The target was phosphoglycerate mutase-like protein 1 from flowering plants (Mesangiospermae), represented by a sequence that may be a single domain of the protein. Its binding site combined a short helical segment with neighbouring loops, and the binder was a nanobody of 116 residues. Structures and outcomes were all computed, so the effects on binding, however plausible, remain unmeasured predictions.

Target sequence: MDGTSGSSLYPLHRCKTIHLVRHAQGIHNVEGEKNYKVYMSPEYFDAHLTPLGWEQVDNLRKHVRTSGLLKKIDLVISSPLLRTLQTAVGVFGGDGYSDNKMDALPLMVANAGNSGRSAISSLNSPPIMAVELCREHLGVHPCDKRRSISDYQFLFPAVDFSAIESDEDVLWKADVRETKEELVARGLNFFNWLALK

Starting nanobody sequence: QVQLQESGGGLVQAGGSLRLSCAASGNISGIKLMGWYRQAPGKEREFVAGIKDVSTIYADSVKGRFTISRDNAKNTVYLQMNSLKPEDTAVYYCAAMRLRSPLVYWGQGTQVTVSS

Predicted starting complex, target first:
């Protein structure tokens, strides 16, 4: 809920503005939207973005830069899945490397997640943090299971994973789908966590 | 301060093998992640292989051909490169990280050249 304008009871400096971004098209979306059983396939474990998904990322990247929105972003928060990390760094990440910028740590290394994409610099990028609380519906579907944080660190070394407590995915269960009550509770915890930031 | 020194690069014919080494020294306490990246001329640095304890991850382009291993007694990580192709030509860099920390230590790199 965005309460940042007008006759708010709170001063504007005590309010936060949240921009919601869904990850771009992943390989699981293409087949899952045609056949629901695809979401159960191990083939789509931690699915990566399609070429169309990267096109969606490029379009949004252009928009946030030309609209001036990027300069207003203080923090980017991503769930710790390959497709969401690729989307976050692709949209909000910095430009490519210059001749004298070998010190800038990449938000994404070249070809990360078989992307075919150039490396994405952390230079002039808002900080990007991965948080477990904003993950999609947990359990059963392989595309909702994450890899270890160490695997992501090799690919996204400038993303901040320090808020994640476990290297392995201990939240996803193969035989138990998160209930609606559990999902709502986790979402509330996420908003409470955001308020403290 | 963590210092990384690579060795083992060189010129090799396609189909050949090389073994790269990376020795870590300095304040290496808590270094859980070590890996190899490479940068071909005119291209950006890309991931090759990584190791945490005994768990390994490989870029798809090198799976089945490259093997990463670690000797904790020597604080050294190795990259065994078999069935080398001309497209494997690059400067290979060793990297070290603490788990969930955004700080990466890099070596100076070692050149691998694969001739056809």
């Amino acid at each position: 809920m965005d309460g940042t304008s007008g006759s708010s009871l709170y001063p504007l400096h005590r309010c936060k503005t949240i921009h919601l971004v869904r990850h771009a098209q992943g390989i699981h979306n293409v087949e899952g939207e045609k056949n629901y059983k695809v979401y159960m396939s191990p083939e789509y474990f931690d699915a990566h973005l399609t070429p169309l998904g990267w096109e969606q990322v490029d379009n949004l990247r252009k928009h946030v830069r030309t609209s001036g929105l990027l300069k207003k972003i203080d923090l980017v928060i991503s769930s710790p899945l390959l497709r969401t990390l690729q989307t976050a760094v692709g949209v909000f990440g910095g430009d490519g490397y210059s001749d004298n910028k070998m010190d800038a740590l990449p938000l994404m290394v070249a070809n990360a997640g078989n992307s075919g994409r150039s490396a994405i610099s952390s230079l002039n990028s808002p900080p990007i943090m991965a948080v477990e609380l904003c993950r999609e519906h947990l359990g059963v579907h392989p595309c909702d299971k994450r890899r270890s944080i160490s695997d992501y660190q090799f690919l996204f070394p400038a993303v901040d994973f320090s808020a994640i407590e476990s290297d392995e995915d201990v939240l996803w269960k193969a035989d138990v789908r998160e209930t609606k009550e559990e999902l709502v509770a986790r979402g509330l915890n996420f908003f409470n966590w955001l308020a403290l930031k | 301060q963590v210092q990384l020194q690579e060795s083992g690069g060189g010129l090799v014919q396609a189909g050949g093998s090389l073994r790269l080494s990376c020795a870590a020294s300095g304040n290496i306490s808590g270094i859980k992640l070590m890996g190899w990246y490479r940068q071909a001329p005119g291209k950006e640095r890309e991931f090759v292989a990584g190791i945490k304890d005994v768990s390994t991850i490989y870029a798809d382009s090198v799976k089945g051909r490259f093997t990463i291993s670690r000797d904790n007694a020597k604080n050294t990580v190795y990259l065994q490169m078999n069935s080398l192709k001309p497209e494997d030509t690059a400067v290979y860099y060793c990297a070290a990280m603490r788990l969930r920390s955004p700080l990466v230590y890099w070596g100076q790199g070692t050149q691998v050249t694969v001739s056809s």

Residues were numbered sequentially along each chain, not by an antibody scheme. In the starting model, binder Leu33, Phe47, Ile57 and Met97 gathered around target Phe154, while the CDR3 backbone hydrogen-bonded to target Gln153. Binder Lys52 formed a salt bridge with target Asp167, and framework Glu44 met the target loop at Ser118 and Ala119. Each round was compared with the parent sequence, meaning the best design up to that point.

In the first round, G50V/L99F was predicted to be strongly deleterious. No reliable complex emerged, so the new contacts were unknown. Binder Gly50 in CDR2 had only grazed target Phe154, and Leu99 in CDR3 had rested against target Ser150 and Asp167. Either larger side chain may have crowded the interface.

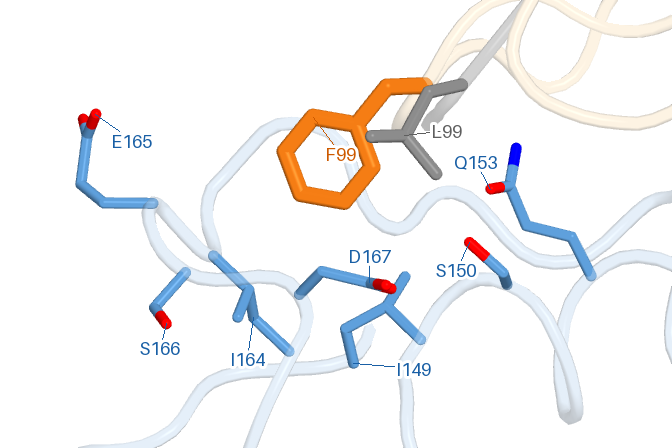
L99F near target Ser150, Gln153 and Asp167, with the old side chain in gray, the new one in orange and target residues in blue. In every panel, a dashed line is a polar contact in that particular model; the text counts only contacts that most of the models share.

With L33E/I51W, computed binding went down sharply, and again the nanobody could not be placed with confidence. Its CDR1 residue Leu33 had lain against target Ser150, Gln153 and Phe154, where a carboxylate would probably be costly to bury. The bulky tryptophan replaced a CDR2 residue at the very margin of that phenylalanine and could also have contributed.

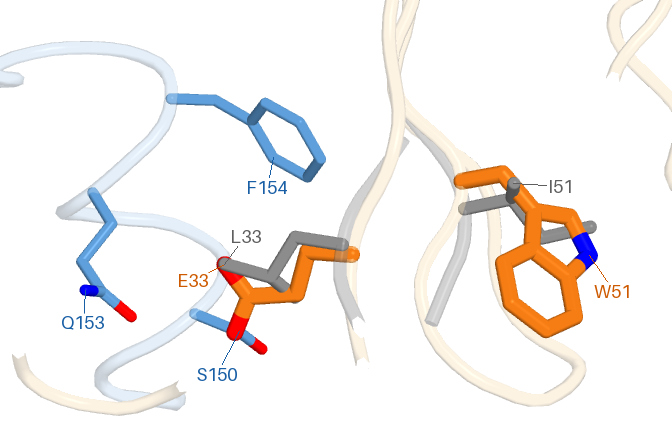
L33E/I51W beside target Ser150, Gln153 and Phe154.

The CDR3 variant L99H/R100S was a poorer predicted binder. Binder His99 touched target Ile149 and Asp167 but left Ser150. Binder Ser100 gave up the arginine's contacts with target Ile149 and Ile164, while keeping the backbone bond to Gln153 and adding hydrogen bonds to Phe161 and Ser162. The new bonds apparently did not offset the other changes.

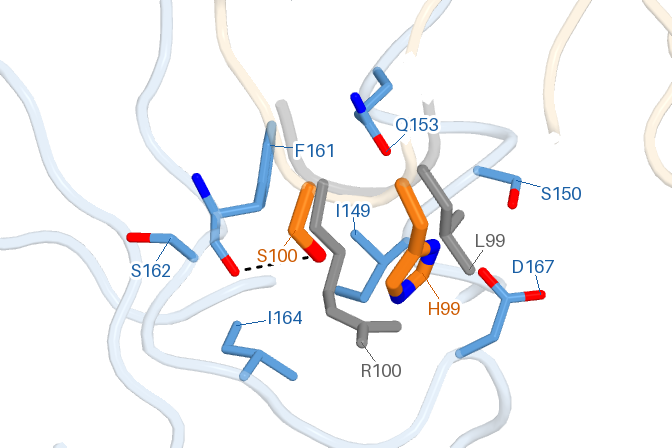
L99H/R100S with target Ile149, Gln153, Phe161, Ser162 and Asp167.

Predicted binding was also reduced by M97Y/R100S. Binder Tyr97 in CDR3 leaned on target Phe154, as methionine had, and Ser100 again lost target Ile149 while bonding to the backbone of the adjacent target loop. Serine was common to this round and the previous one, but it was never tested alone.

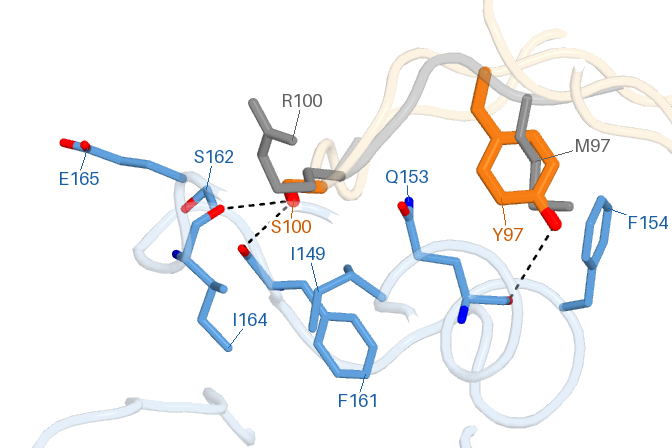
M97Y/R100S with target Gln153, Phe154, Phe161 and Ser162.

The CDR2 replacements V54G/S55D were predicted to be neutral. Neither original residue had a persistent contact with the target, and Gly54 made none. Binder Asp55 came near the similarly charged target Glu168 without evident cost, perhaps because water screens charges at the rim of an interface.

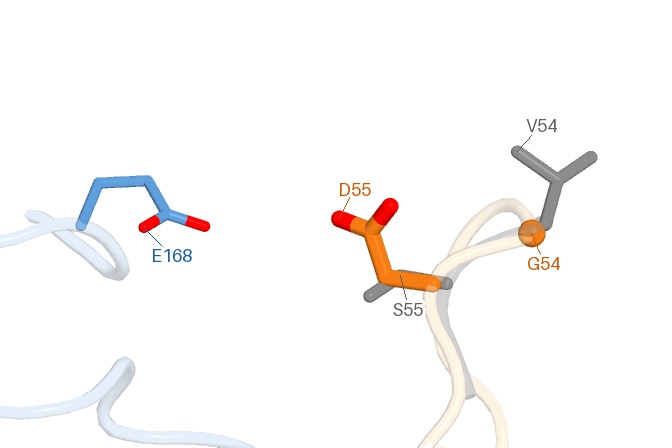
V54G/S55D near target Glu168.

G35D/I51V gave a much poorer predicted binder, for which no dependable binding mode was found. Binder Gly35 in CDR1 and Ile51 had both made only glancing contact with target Phe154. A charge introduced beside that ring seemed a likelier cause than the modest shortening of isoleucine to valine, although the two were not separated.

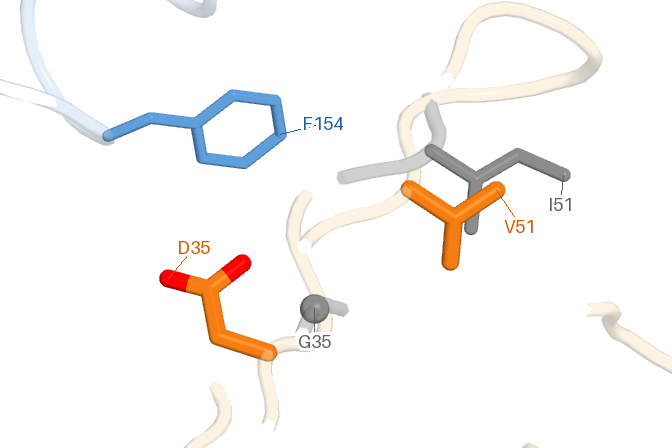
G35D/I51V around target Phe154.

In the seventh round, I57L/R100G improved predicted binding. Binder Leu57 in CDR2 retained the isoleucine's contacts with target Asp151 and Phe154. Binder Gly100 kept the bond to target Gln153 and, in place of the arginine's side-chain contacts, paired its backbone with those of target Phe161 and Ser162. Nearby, binder Leu99 reached target Ile149, and binder Pro102 settled against target Ala158 and Asp160. Glycine may have let CDR3 lie closer to this loop, though Leu57 could have shared the credit. Both replacements entered the parent sequence.

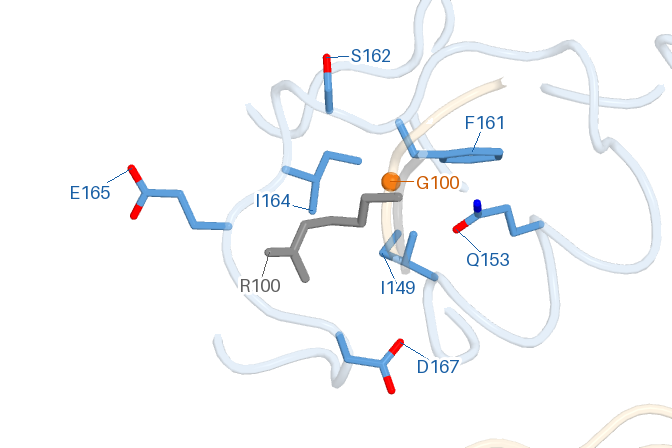
R100G with target Ile149, Gln153, Phe161 and Ser162.

S29F/L99N left predicted binding essentially unchanged and was not retained. Binder position 29 in CDR1 stayed clear of the target with either residue. Binder Asn99 relinquished the leucine's contacts with target Ile149, Ser150 and Asp167 and only brushed Gln153, suggesting that those contacts were dispensable.

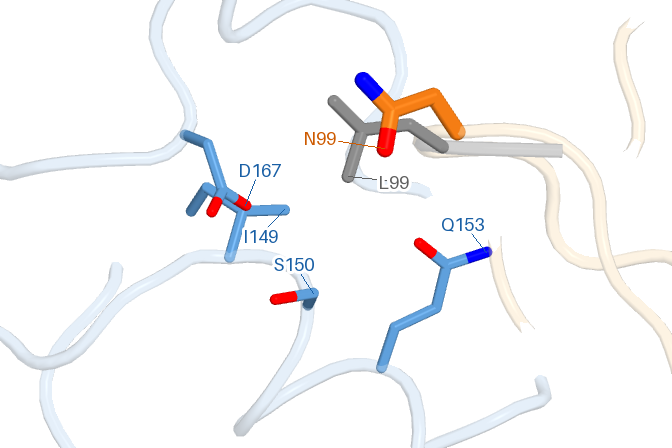
L99N with target Ile149, Ser150, Gln153 and Asp167.

Computed binding fell steeply with G35I/L99I. Binder Ile35 pressed against target Phe154, and Ile99 kept target Ser150 and Asp167 but lost Ile149. The nanobody shifted, gaining hydrogen bonds through Lys52 and Asp60 while losing those from its Tyr37 and Glu44 to the backbones of target Phe154 and Ala119. A branched side chain in place of glycine may have pushed the framework out of register.

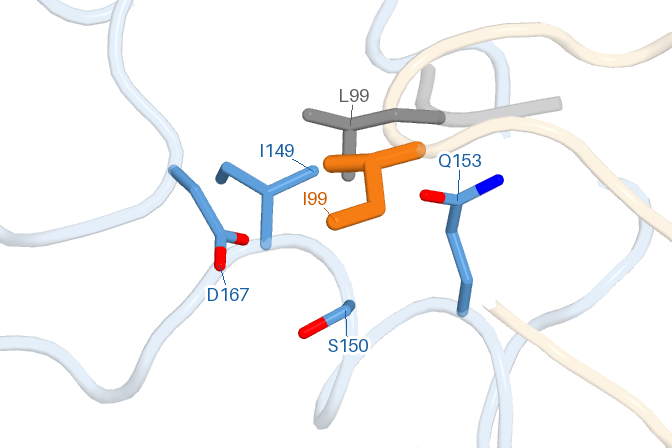
L99I beside target Ile149, Ser150, Gln153 and Asp167.

G100R/V104T, in CDR3, was predicted to be deleterious. The restored binder arginine contacted target Ile149, Phe161 and Ile164, but the backbone pairing with Phe161 disappeared, as did the contacts that binder Leu99 and Pro102 had gained in the seventh round. Binder Thr104 only skimmed target Leu105, against which the nonpolar valine had nestled. Either change could have loosened the loop.

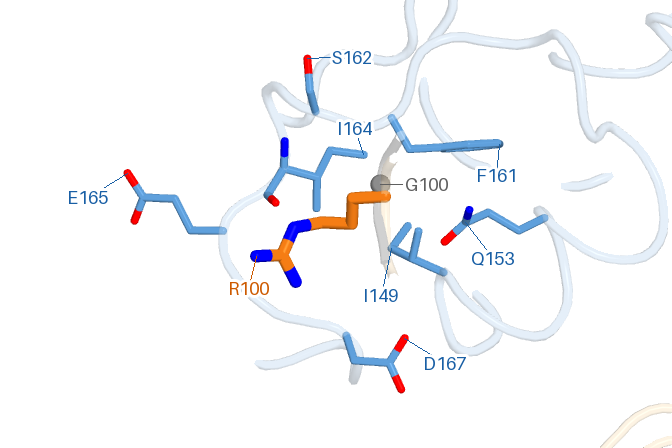
G100R with target Ile149, Gln153, Phe161, Ser162 and Ile164.

For M97H/S101M, computed binding stayed about level, and the parent sequence was kept. Binder His97 maintained contact with target Phe154, though not with Gln153. Binder Met101 in CDR3 bonded to target Gln153 through its backbone just as serine had, an interaction that requires no particular side chain.

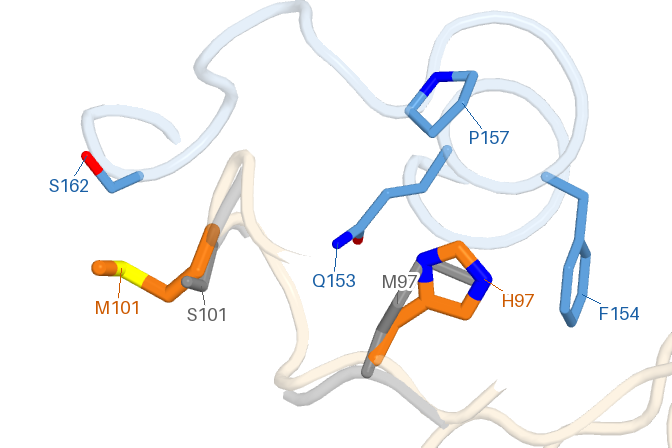
M97H/S101M with target Gln153, Phe154, Pro157 and Ser162.

I51M/G100Y was neither a better nor a poorer predicted binder, and was not carried forward. Binder Met51 remained peripheral to target Phe154. Binder Tyr100 lost the backbone pairing with target Phe161 and Ser162, but spread across Ile149, Phe161, Ile164 and Ser166 and hydrogen-bonded to the backbones of Ser166 and Asp167. A large side chain could thus be accommodated here, possibly because its own contacts repaid the loss.

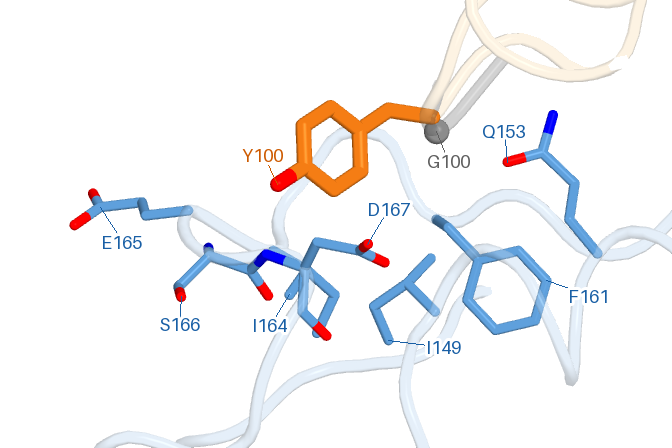
G100Y with target Ile149, Phe161, Ile164, Ser166 and Asp167.

The pair G35P/R98E was likewise predicted to be neutral and was set aside. Binder Pro35 met target Phe154 as binder Met97 withdrew from it, so a compact, uncharged ring appeared to be tolerated at position 35. The charge reversal at CDR3 position 98 preserved the bond to target Gln153, which was made by the backbone.

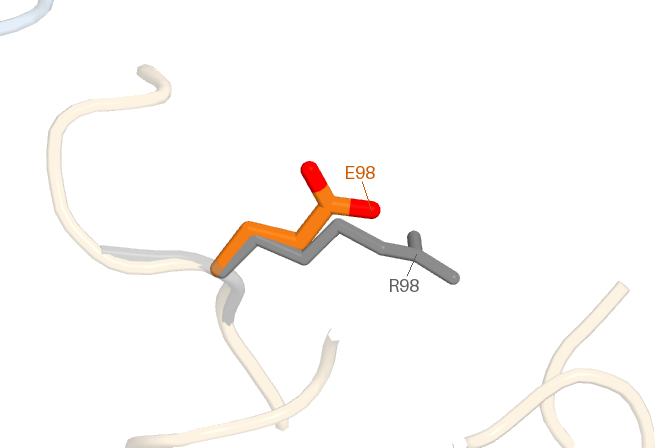
R98E, with no target residue near enough to be drawn.

Predicted binding was greatly reduced by M97R/P102G. Binder Arg97 bonded to the backbones of target Gln153 and Pro157 but no longer lay against Phe154, and binder Gly102 abandoned the proline's contacts with target Ala158 and Asp160. The backbone bonds from binder Arg98 to target Gln153 and from binder Gly100 to target Phe161 and Ser162 also vanished. A charge near the aromatic ring, the loss of proline's rigidity, or both may have unseated CDR3.

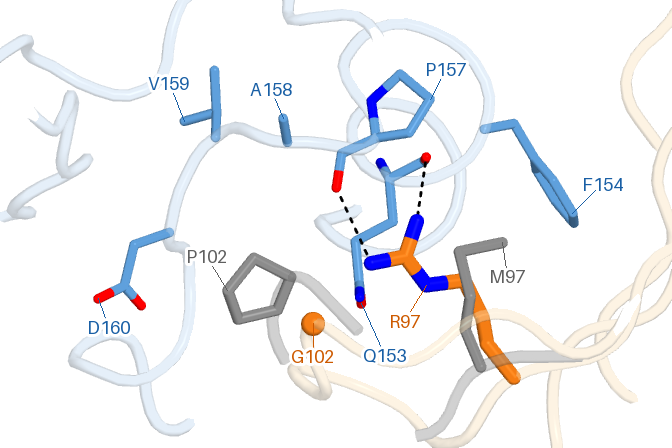
M97R/P102G with target Gln153, Phe154, Pro157, Ala158 and Asp160.

With L99I/V104N, computed binding went down. Binder Ile99 kept only target Asp167, while binder Asn104 still touched target Leu105, presenting a polar amide to a nonpolar side chain. Binder Lys52 moved off target Ser150 and Asp167 and formed a salt bridge with Glu168, and binder Gly100 lost its bond to target Phe161. The cost could not be assigned to either replacement.

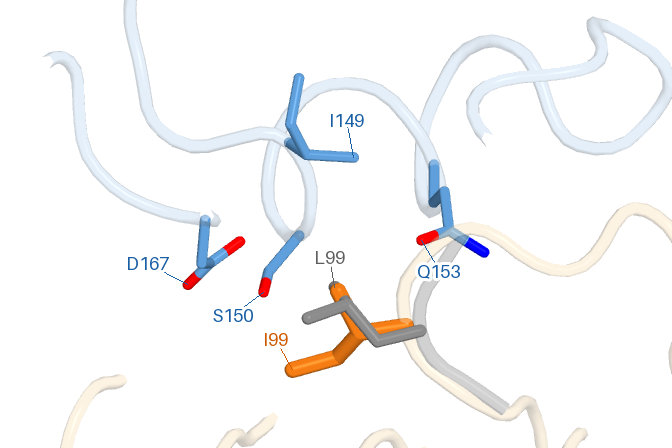
L99I with target Ile149, Ser150, Gln153 and Asp167.

L99N/S101Q was predicted to be beneficial and became the new parent sequence. Binder Asn99 again traded the leucine's contacts for a light touch on target Gln153, and binder Gln101 kept the serine's backbone bond to that residue. Because L99N had been neutral alongside S29F, the glutamine or the combination may have been responsible, but the contacts did not explain the gain.

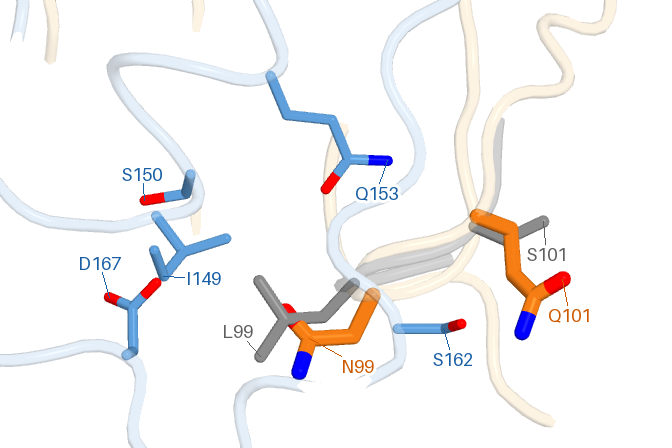
L99N/S101Q with target Ser150, Gln153, Ser162 and Asp167.

N99D/G100L produced a poorer predicted binder. Binder Leu100 preserved the backbone bonds to target Gln153, Phe161 and Ser162 and added nonpolar contact with Ile149 and Phe161. Binder Asp99, however, placed a negative charge close to target Asp167, making repulsion a plausible, though not isolated, cause.

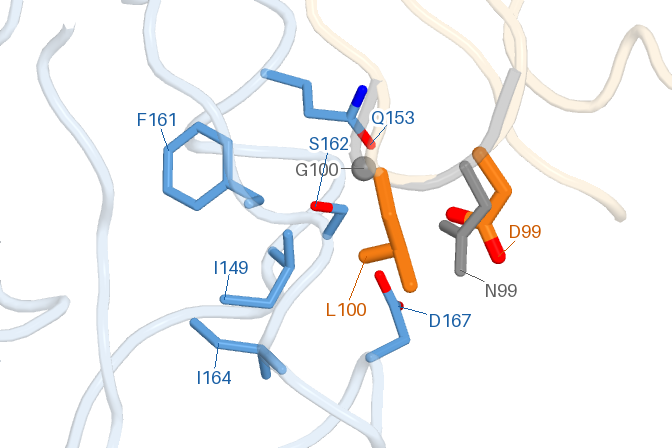
N99D/G100L with target Ile149, Phe161, Ser162 and Asp167.

L33V/L57I was predicted to be highly deleterious. The shorter binder Val33 no longer reached target Ser150, and binder Ile57 exchanged target Asp151 for Leu155, although both still touched Phe154. Binder Glu44, Phe47 and Lys52 lost close contact with target Ser118, Leu155 and Asp167, respectively. These conservative replacements seemed to disturb the fit well beyond their own positions.

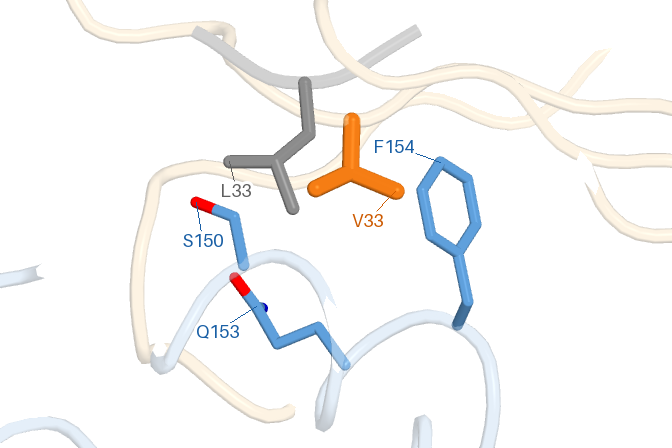
L33V with target Ser150, Gln153 and Phe154.

The best design was therefore that of the sixteenth round, carrying I57L/L99N/R100G/S101Q. It was a far better predicted binder than the starting nanobody, and its interface was modelled with confidence.

Final sequence: QVQLQESGGGLVQAGGSLRLSCAASGNISGIKLMGWYRQAPGKEREFVAGIKDVSTLYADSVKGRFTISRDNAKNTVYLQMNSLKPEDTAVYYCAAMRNGQPLVYWGQGTQVTVSS

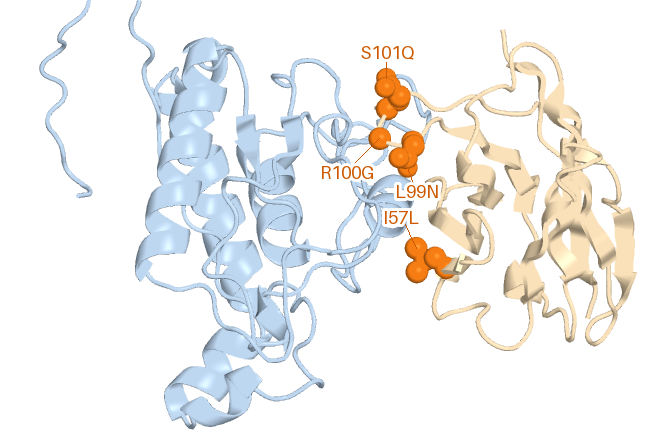
The final complex, with the target in pale blue, the binder in pale orange and the side chains that differ from the start as orange spheres.

Overall, the predictions favored a closely fitted nonpolar surround for target Phe154, supplied by binder Leu33, Phe47, Leu57 and Met97, with histidine tolerated at 97. They also favored a CDR3 that offered its backbone to target Gln153 at positions 98, 100 and 101, and to target Phe161 and Ser162 at position 100. Glycine suited that position, although tyrosine was tolerated, and the best design flanked it with the neutral amides Asn99 and Gln101. Binder Pro102 and Val104 provided nonpolar contact with target Ala158 and Leu105. Binder Lys52 complemented target Asp167, while framework Tyr37 and Glu44 bonded to the backbones of target Phe154 and Ala119.

Since replacements were always paired, the cautions were inferences. The predictions argued against charge beside target Phe154 at binder positions 33, 35 and 97, a shortened side chain at 33, added bulk at 35 or 50, and the loss of Pro102. They similarly disfavored serine or arginine at 100, polar residues at 104, and isoleucine, aromatic or acidic residues at 99, next to target Asp167.